A binder for this site on a haloacid dehalogenase-like hydrolase from Eubacteriales had to cover a long stretch of aromatic and aliphatic side chains while accommodating the lysines and arginines among them. The starting point was a helical minibinder of 82 residues. All structures and binding effects described here were computed, and experiments might show otherwise.

Target sequence: MSGKQKIYDKLISGNASVQNRYFSFVSSHGRLHGIMPAAAWGYALLLYLKYSVFHFSDRKFGEYSLSAEETAELLCKADVVSFDIFDTLIFRSVSRKEVFDNTGRTLGIENFGKIRADSENEARKEKKEPCINDIYRIIAVKAGLTDKAAEEAVKAECNEEFSVCRADPFMLDVYGRVISCGKTVIITTDMYLTESVISKLLCDNGFSGYEKLFVSCEYGCGKADGGLYRIIKNEYGGKRIVHMGDNYMSDVLTAGKAGLEAVYYRRKA

Starting binder: MSEAEEFLKALKVIIKEAEELIEDLEDARKQIKEFAEYSDDEDKGAEARKQDKIKAKVVKILRAILKDLKAFEKILIKLIEE

In silico complex, binder last:
Amino acid sequence: MSGKQKIYDKLISGNASVQNRYFSFVSSHGRLHGIMPAAAWGYALLLYLKYSVFHFSDRKFGEYSLSAEETAELLCKADVVSFDIFDTLIFRSVSRKEVFDNTGRTLGIENFGKIRADSENEARKEKKEPCINDIYRIIAVKAGLTDKAAEEAVKAECNEEFSVCRADPFMLDVYGRVISCGKTVIITTDMYLTESVISKLLCDNGFSGYEKLFVSCEYGCGKADGGLYRIIKNEYGGKRIVHMGDNYMSDVLTAGKAGLEAVYYRRKA
Amino acid sequence: MSEAEEFLKALKVIIKEAEELIEDLEDARKQIKEFAEYSDDEDKGAEARKQDKIKAKVVKILRAILKDLKAFEKILIKLIEE
């Protein structure tokens, strides 16, 4: 195989989006001689960087860059559609810090926000993907809570989450369209909330009909380390899988490196 | 359409793609910096900072290339108008 064929195989033929856009470009402009071969290779390099190195999608998403119909059509090209939760399907009307501060007011515990943050950090030193109960065992020691009081404190935090989480209207439309096209839908999230809490959160916000939840604290690995994507690839082996989320590191780069298609959602603030 | 006009059309496609790639990279860099700032995992934070540096270098190179391509575009437009 020639060196030119090896370069072509690496830059162009190894990714369908690169290949399609490159051949569309050459088809439209390929009769030009002189510097056009160099221009075509320059264009191929830009496409390679975009799709193969950085794992961006054919179209960037932000608020209303594509319609919900167009977004769903893109996602429905896959066999399995995976959605992130926070800052994709659902957003908080307040900050995470405010959730913790409000929980502290409900519990009557001074300095709760700091205790909660410190306890989460401590839990992560012992366990890569701690669940909320792991965090609250540490809070119980720091705040002098009985086991019963710690259980009620967990419920208070979860109730605060239920009260402040809202469906993203655009993604509610997209999600509904994807469900209607009959594709397998899964939910994939790096989160300390348990599967049962997340199921209620999704249901309360209009997100039903997904086949399975992959929650990092339930699996002991996450999106960011690639572990959830390896589990998903193994479970749905041989199928086209697309993952949509708002975080470049965990939802785009790591998903792409794991062999999933990635769709980058940038929610308008 | 003359050969110069067809090349101008192709050049405009390349310029637009480079501009869009720069925008996508800068948006990703913003999220990477936020991830690195709030990460309590030193290995994940270090990887995020490495990814930011790579993208910063690519953006710098792309901006320099884009400046030259836009200068060439202006020359091509003048030649076509003559």

The first variant was E6L/V58F. Binder E6, in helix 1, lay against target L32, and V58, in helix 2, against target F54. Set against the starting design, the variant was predicted to be a roughly equivalent binder. L6 kept the contact with target L32 and F58 also reached target L49, but the extra nonpolar surface brought no evident benefit. The starting design remained the current lead.

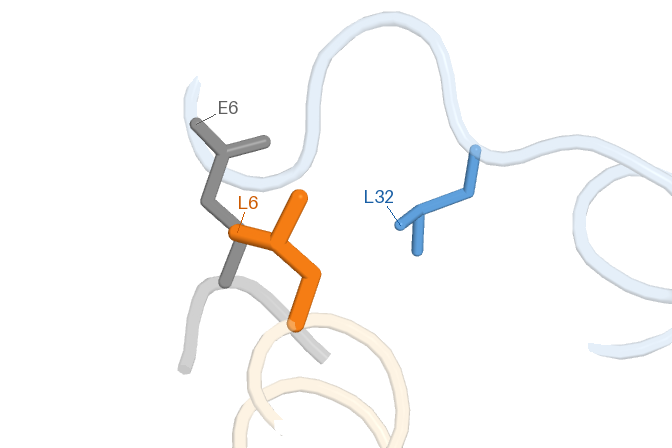
E6L beside target L32, with the old side chain in gray, the new one in orange and target residues in blue. Dashes in these pictures mark polar contacts in a single prediction; the text counts only contacts that most of the models share.

L21R/E23R changed binder L21, which rested on target L49, K50 and F56, and E23, which formed a salt bridge with target K60. Compared with the current lead, it showed a large predicted loss of affinity and was dropped. No reliable bound arrangement emerged. Arginine plausibly suited neither a largely nonpolar patch nor a place beside a lysine, though the two effects were not separated.

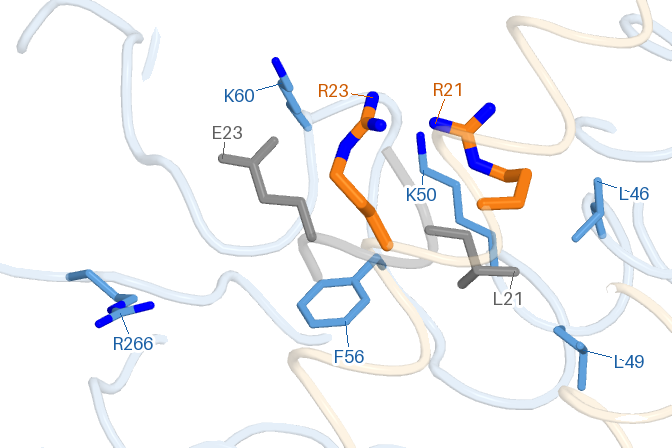
L21R/E23R with target L46, L49, K50, F56, K60 and R266.

V13T added a hydroxyl where the binder's valine touched target F25 and Y43. The model estimated that binding hardly changed, and the lead stood. Threonine met the same rings, probably because its branched shape resembles valine's.

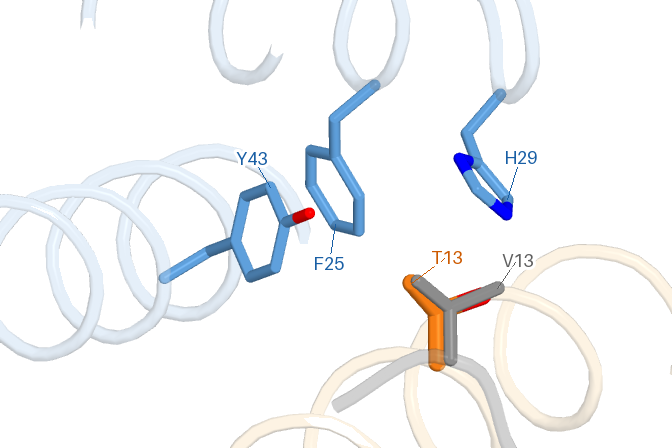
V13T with target F25, H29 and Y43.

F35W enlarged a binder side chain in helix 1 that had no persistent contact with the target. With this substitution, binding was expected to increase relative to the current lead. W35 reached target N247 and M249, and binder K55 gained a hydrogen bond to target Y248. The larger indole probably spanned a gap that phenylalanine could not. This variant became the lead.

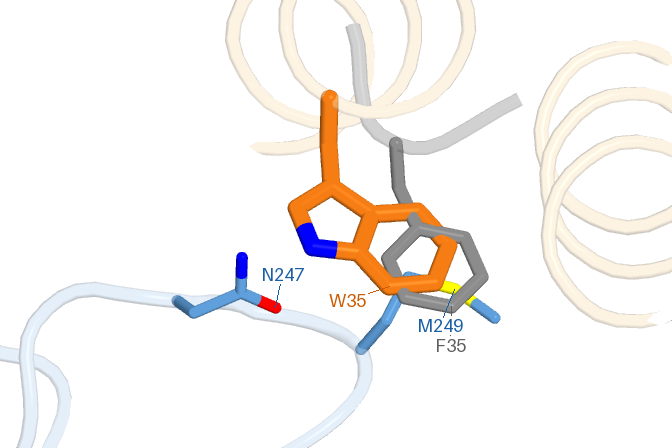
F35W with target N247 and M249.

In D24N/A28V/K30M/K55M, binder D24 had touched target F56, and A28 target F56 and Y248. K30 had no lasting partner, while K55 lay against target F54 and Y248, hydrogen-bonding to the latter. There was reason to expect stronger binding from the combination, and it was carried forward. N24 added contacts with target K60 and F61, including a hydrogen bond to the F61 backbone, and V28 also reached F61. M55 kept its aromatic neighbors without the hydrogen bond, and M30 stayed off the interface. Better coverage of the target loop may have helped, but no single substitution could be credited.

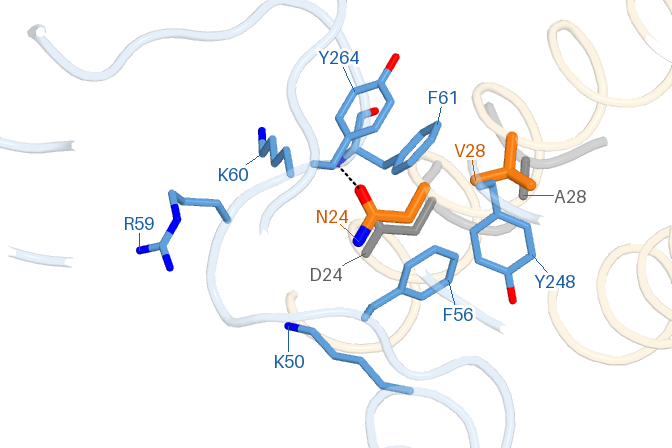
D24N and A28V with target K50, F56, R59, K60, F61, Y248 and Y264.

Next came E20R/V28I/E34R/V58N. Binder E20 grazed target K50, V28 sat among target F56, F61 and Y248, E34 paired with target R266, and V58 touched target F54. Affinity was estimated to be far lower than that of the current lead, which was kept. The model could not place the variant with confidence. Charge reversals beside basic residues, crowding at position 28 and a polar amide against a ring were all possible causes.

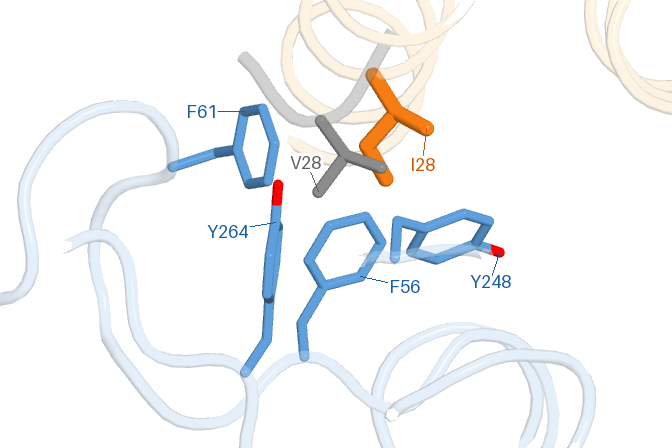
V28I with target F56, F61, Y248 and Y264.

E6D/E34D shortened two binder acids: E6, now only brushing target S28 and H29, and E34, the partner of target R266. The variant was predicted to bind about as well as the current lead and was not retained. D6 formed a salt bridge with target R31, whereas D34 lost its partner and binder D41 lost its bridge to target R124. These changes may have offset one another, or mattered little.

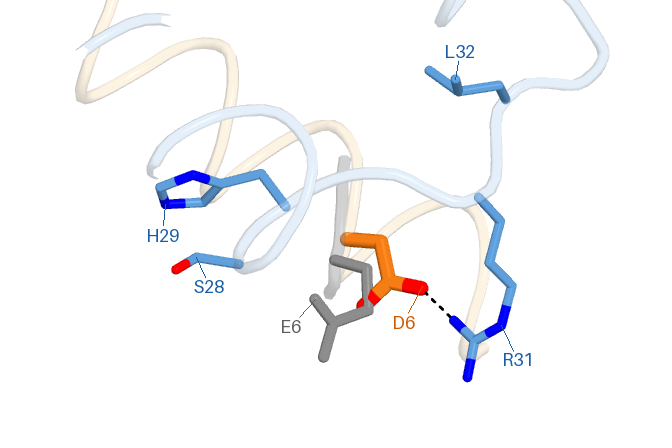
E6D with target S28, H29, R31 and L32.

A18I/N24D altered binder A18, which touched target L46, and N24, which contacted target F56, K60 and F61. The binder carrying it showed essentially no change in predicted affinity, so the lead stayed. I18 still met only L46. D24 lost the K60 contact but kept the hydrogen bond to the F61 backbone, suggesting that either small polar side chain could serve.

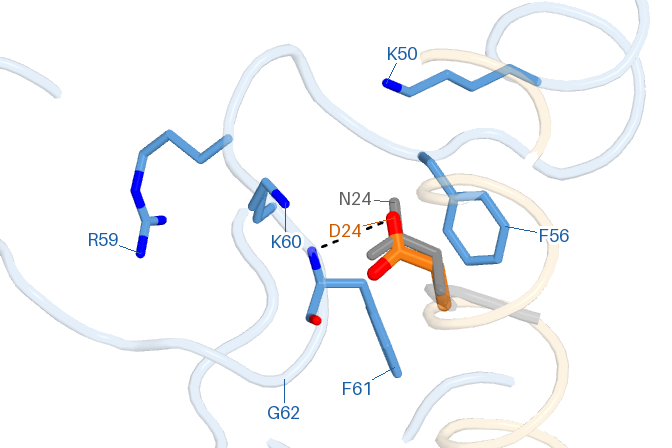
N24D with target K50, F56, R59, K60, F61 and G62.

E17K reversed the charge of a binder residue that formed salt bridges with target R21 and K50 and lay along target Y43, L46 and L47. The model estimated little change in binding, and E17 was kept. Although K17 sat near like charges, it preserved the nonpolar contacts and hydrogen-bonded to target Y51. Binder E20 and N24 engaged target K50, with N24 leaving F61. That rearrangement may have compensated for the lost bridges.

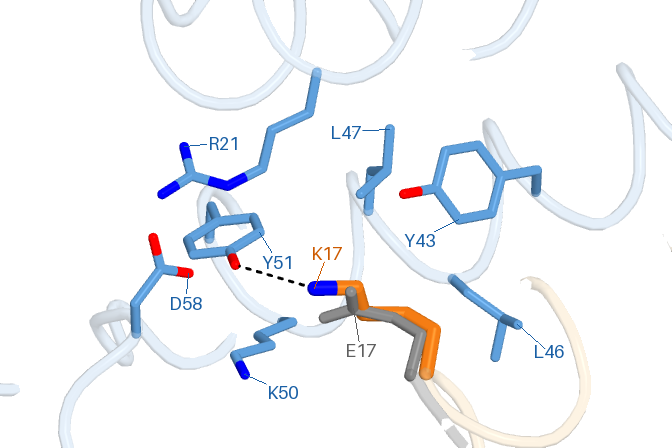
E17K with target R21, Y43, L46, L47, K50, Y51 and D58.

A18V/L21R/N24F/K44Y involved binder A18 at target L46, L21 at target L49, K50 and F56, and N24 at the target's F61 loop. Binder K44 paired with target D190, touched A224 and lay near the like-charged R124. Binding was expected to fall sharply relative to the current lead, and the variant was discarded. It yielded no trustworthy complex. L21R was again a suspect, though the bulky rings at positions 24 and 44 also removed polar interactions.

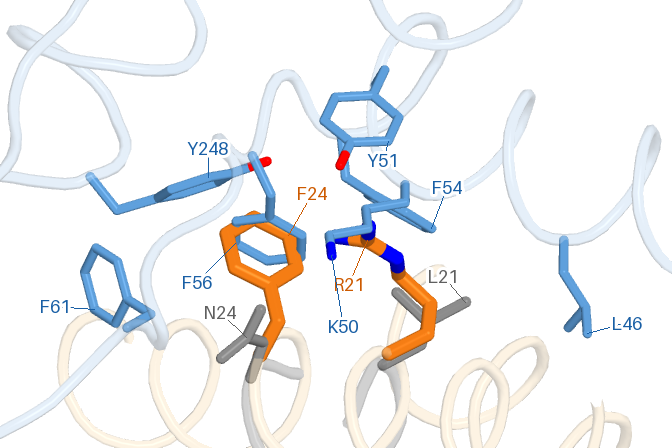
N24F and L21R, overlaid on the earlier design's pose, with target L46, K50, Y51, F54, F56, F61 and Y248.

L21F/V28A enlarged binder L21, still against target L49, K50 and F56, and trimmed V28, beside target F56, F61 and Y248. There was reason to expect that the pair strengthened binding, and it became the current lead. F21 kept leucine's partners and added target L46 and F54, while A28 retained valine's. The ring probably filled this hydrophobic patch more completely, although the smaller alanine may also have contributed.

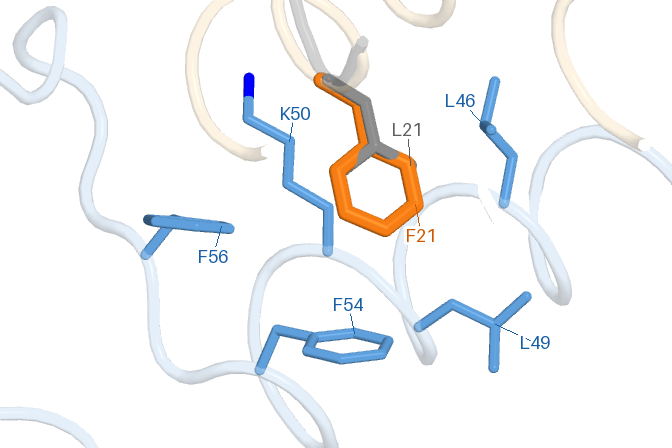
L21F with target L46, L49, K50, F54 and F56.

Q31N shortened a binder amide that touched target N247 and hydrogen-bonded to target Y264 and the backbone of D246 and Y248. Its affinity was estimated to be close to that of the current lead, and Q31 stayed. N31 lost the N247 contact but kept the hydrogen bonds, which probably mattered more than chain length.

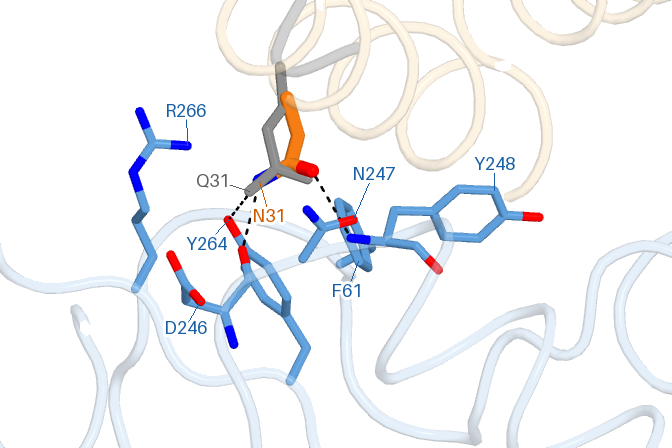
Q31N with target F61, D246, N247, Y248, Y264 and R266.

In E17I/F21L/N24Y/L25F, binder E17 had bridged target R21 and K50, hydrogen-bonded to Y43 and Y51, and touched L46 and L47. Binder F21 had filled the hydrophobic patch, N24 had bonded to the target's F61 backbone, and L25 had rested on target F54 and F56. Set against the current lead, this was predicted to be a much weaker binder and was not kept. With no dependable bound structure, the cause was uncertain. Leucine had served at position 21 before, so lost polar bonds or crowding by the new rings seemed likelier.

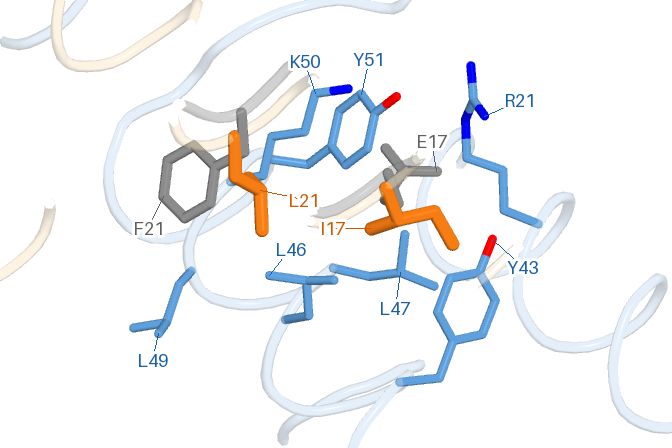
E17I and F21L, overlaid on the earlier design's pose, with target R21, Y43, L46, L47, L49, K50 and Y51.

F7M/A10H/E17L/L25F changed binder E17 and L25 from those same surroundings, along with F7, against target I35 and M36, and A10, against target F25, H29 and M36. It showed a large loss of predicted affinity compared with the current lead. M7 lost M36, H10 added target L32, and L17 kept only nonpolar contacts. Binder F25 retained leucine's partners, but binder A18 and F21 lost target L46, and N24 lost its backbone hydrogen bond. Added bulk may have shifted the helix. Since lysine had been tolerated at position 17, losing all polarity there seemed a better explanation than losing the negative charge.

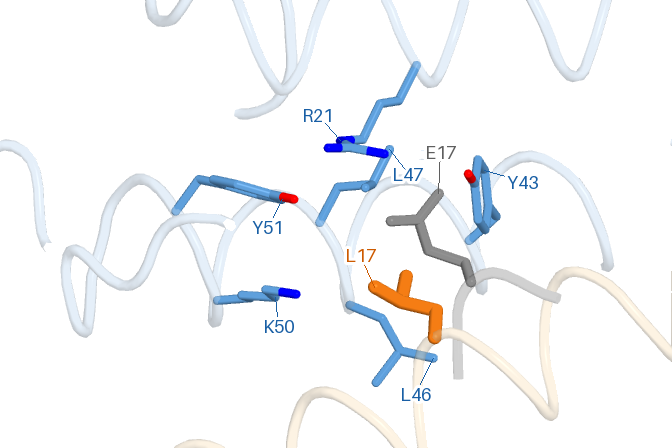
E17L with target R21, Y43, L46, L47, K50 and Y51.

The best design overall was therefore the lead established by L21F/V28A, which differed from the start by L21F/D24N/K30M/F35W/K55M. It was predicted to bind far better than the starting design, with a confidently modelled interface.

Final binder: MSEAEEFLKALKVIIKEAEEFIENLEDARMQIKEWAEYSDDEDKGAEARKQDKIMAKVVKILRAILKDLKAFEKILIKLIEE

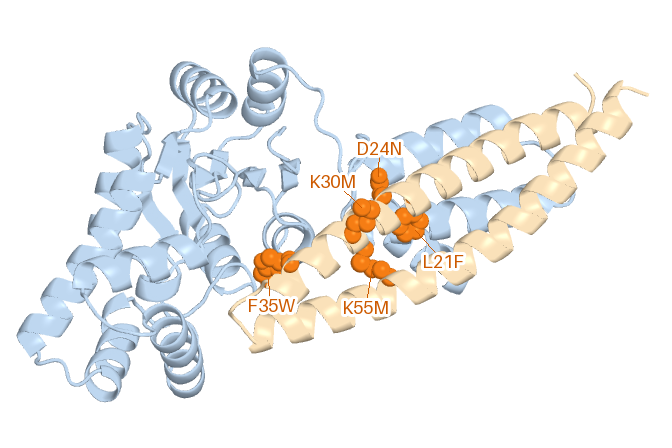
The final complex, with the target in pale blue, the binder in pale orange and side chains that differ from the start as orange spheres.

The predictions favored an interface carried mainly by binder helix 1. They favored phenylalanine at position 21, paired with alanine at 28, against the target's L46, L49, F54 and F56, and tryptophan at 35 to reach target M249. Binder F7, A10 and L25 supplied further nonpolar contact, supported by M55 and V58 from helix 2. Position 17 suited a long side chain with a polar tip, position 24 a small hydrogen-bonding one, and position 31 an amide. Positions 6, 13 and 18 tolerated modest changes without gain. The features to avoid were arginine at 21, arginines in place of acids facing the target's basic residues, a purely aliphatic residue at 17, and aromatic rings at 24 or 25, although each was seen only alongside other substitutions.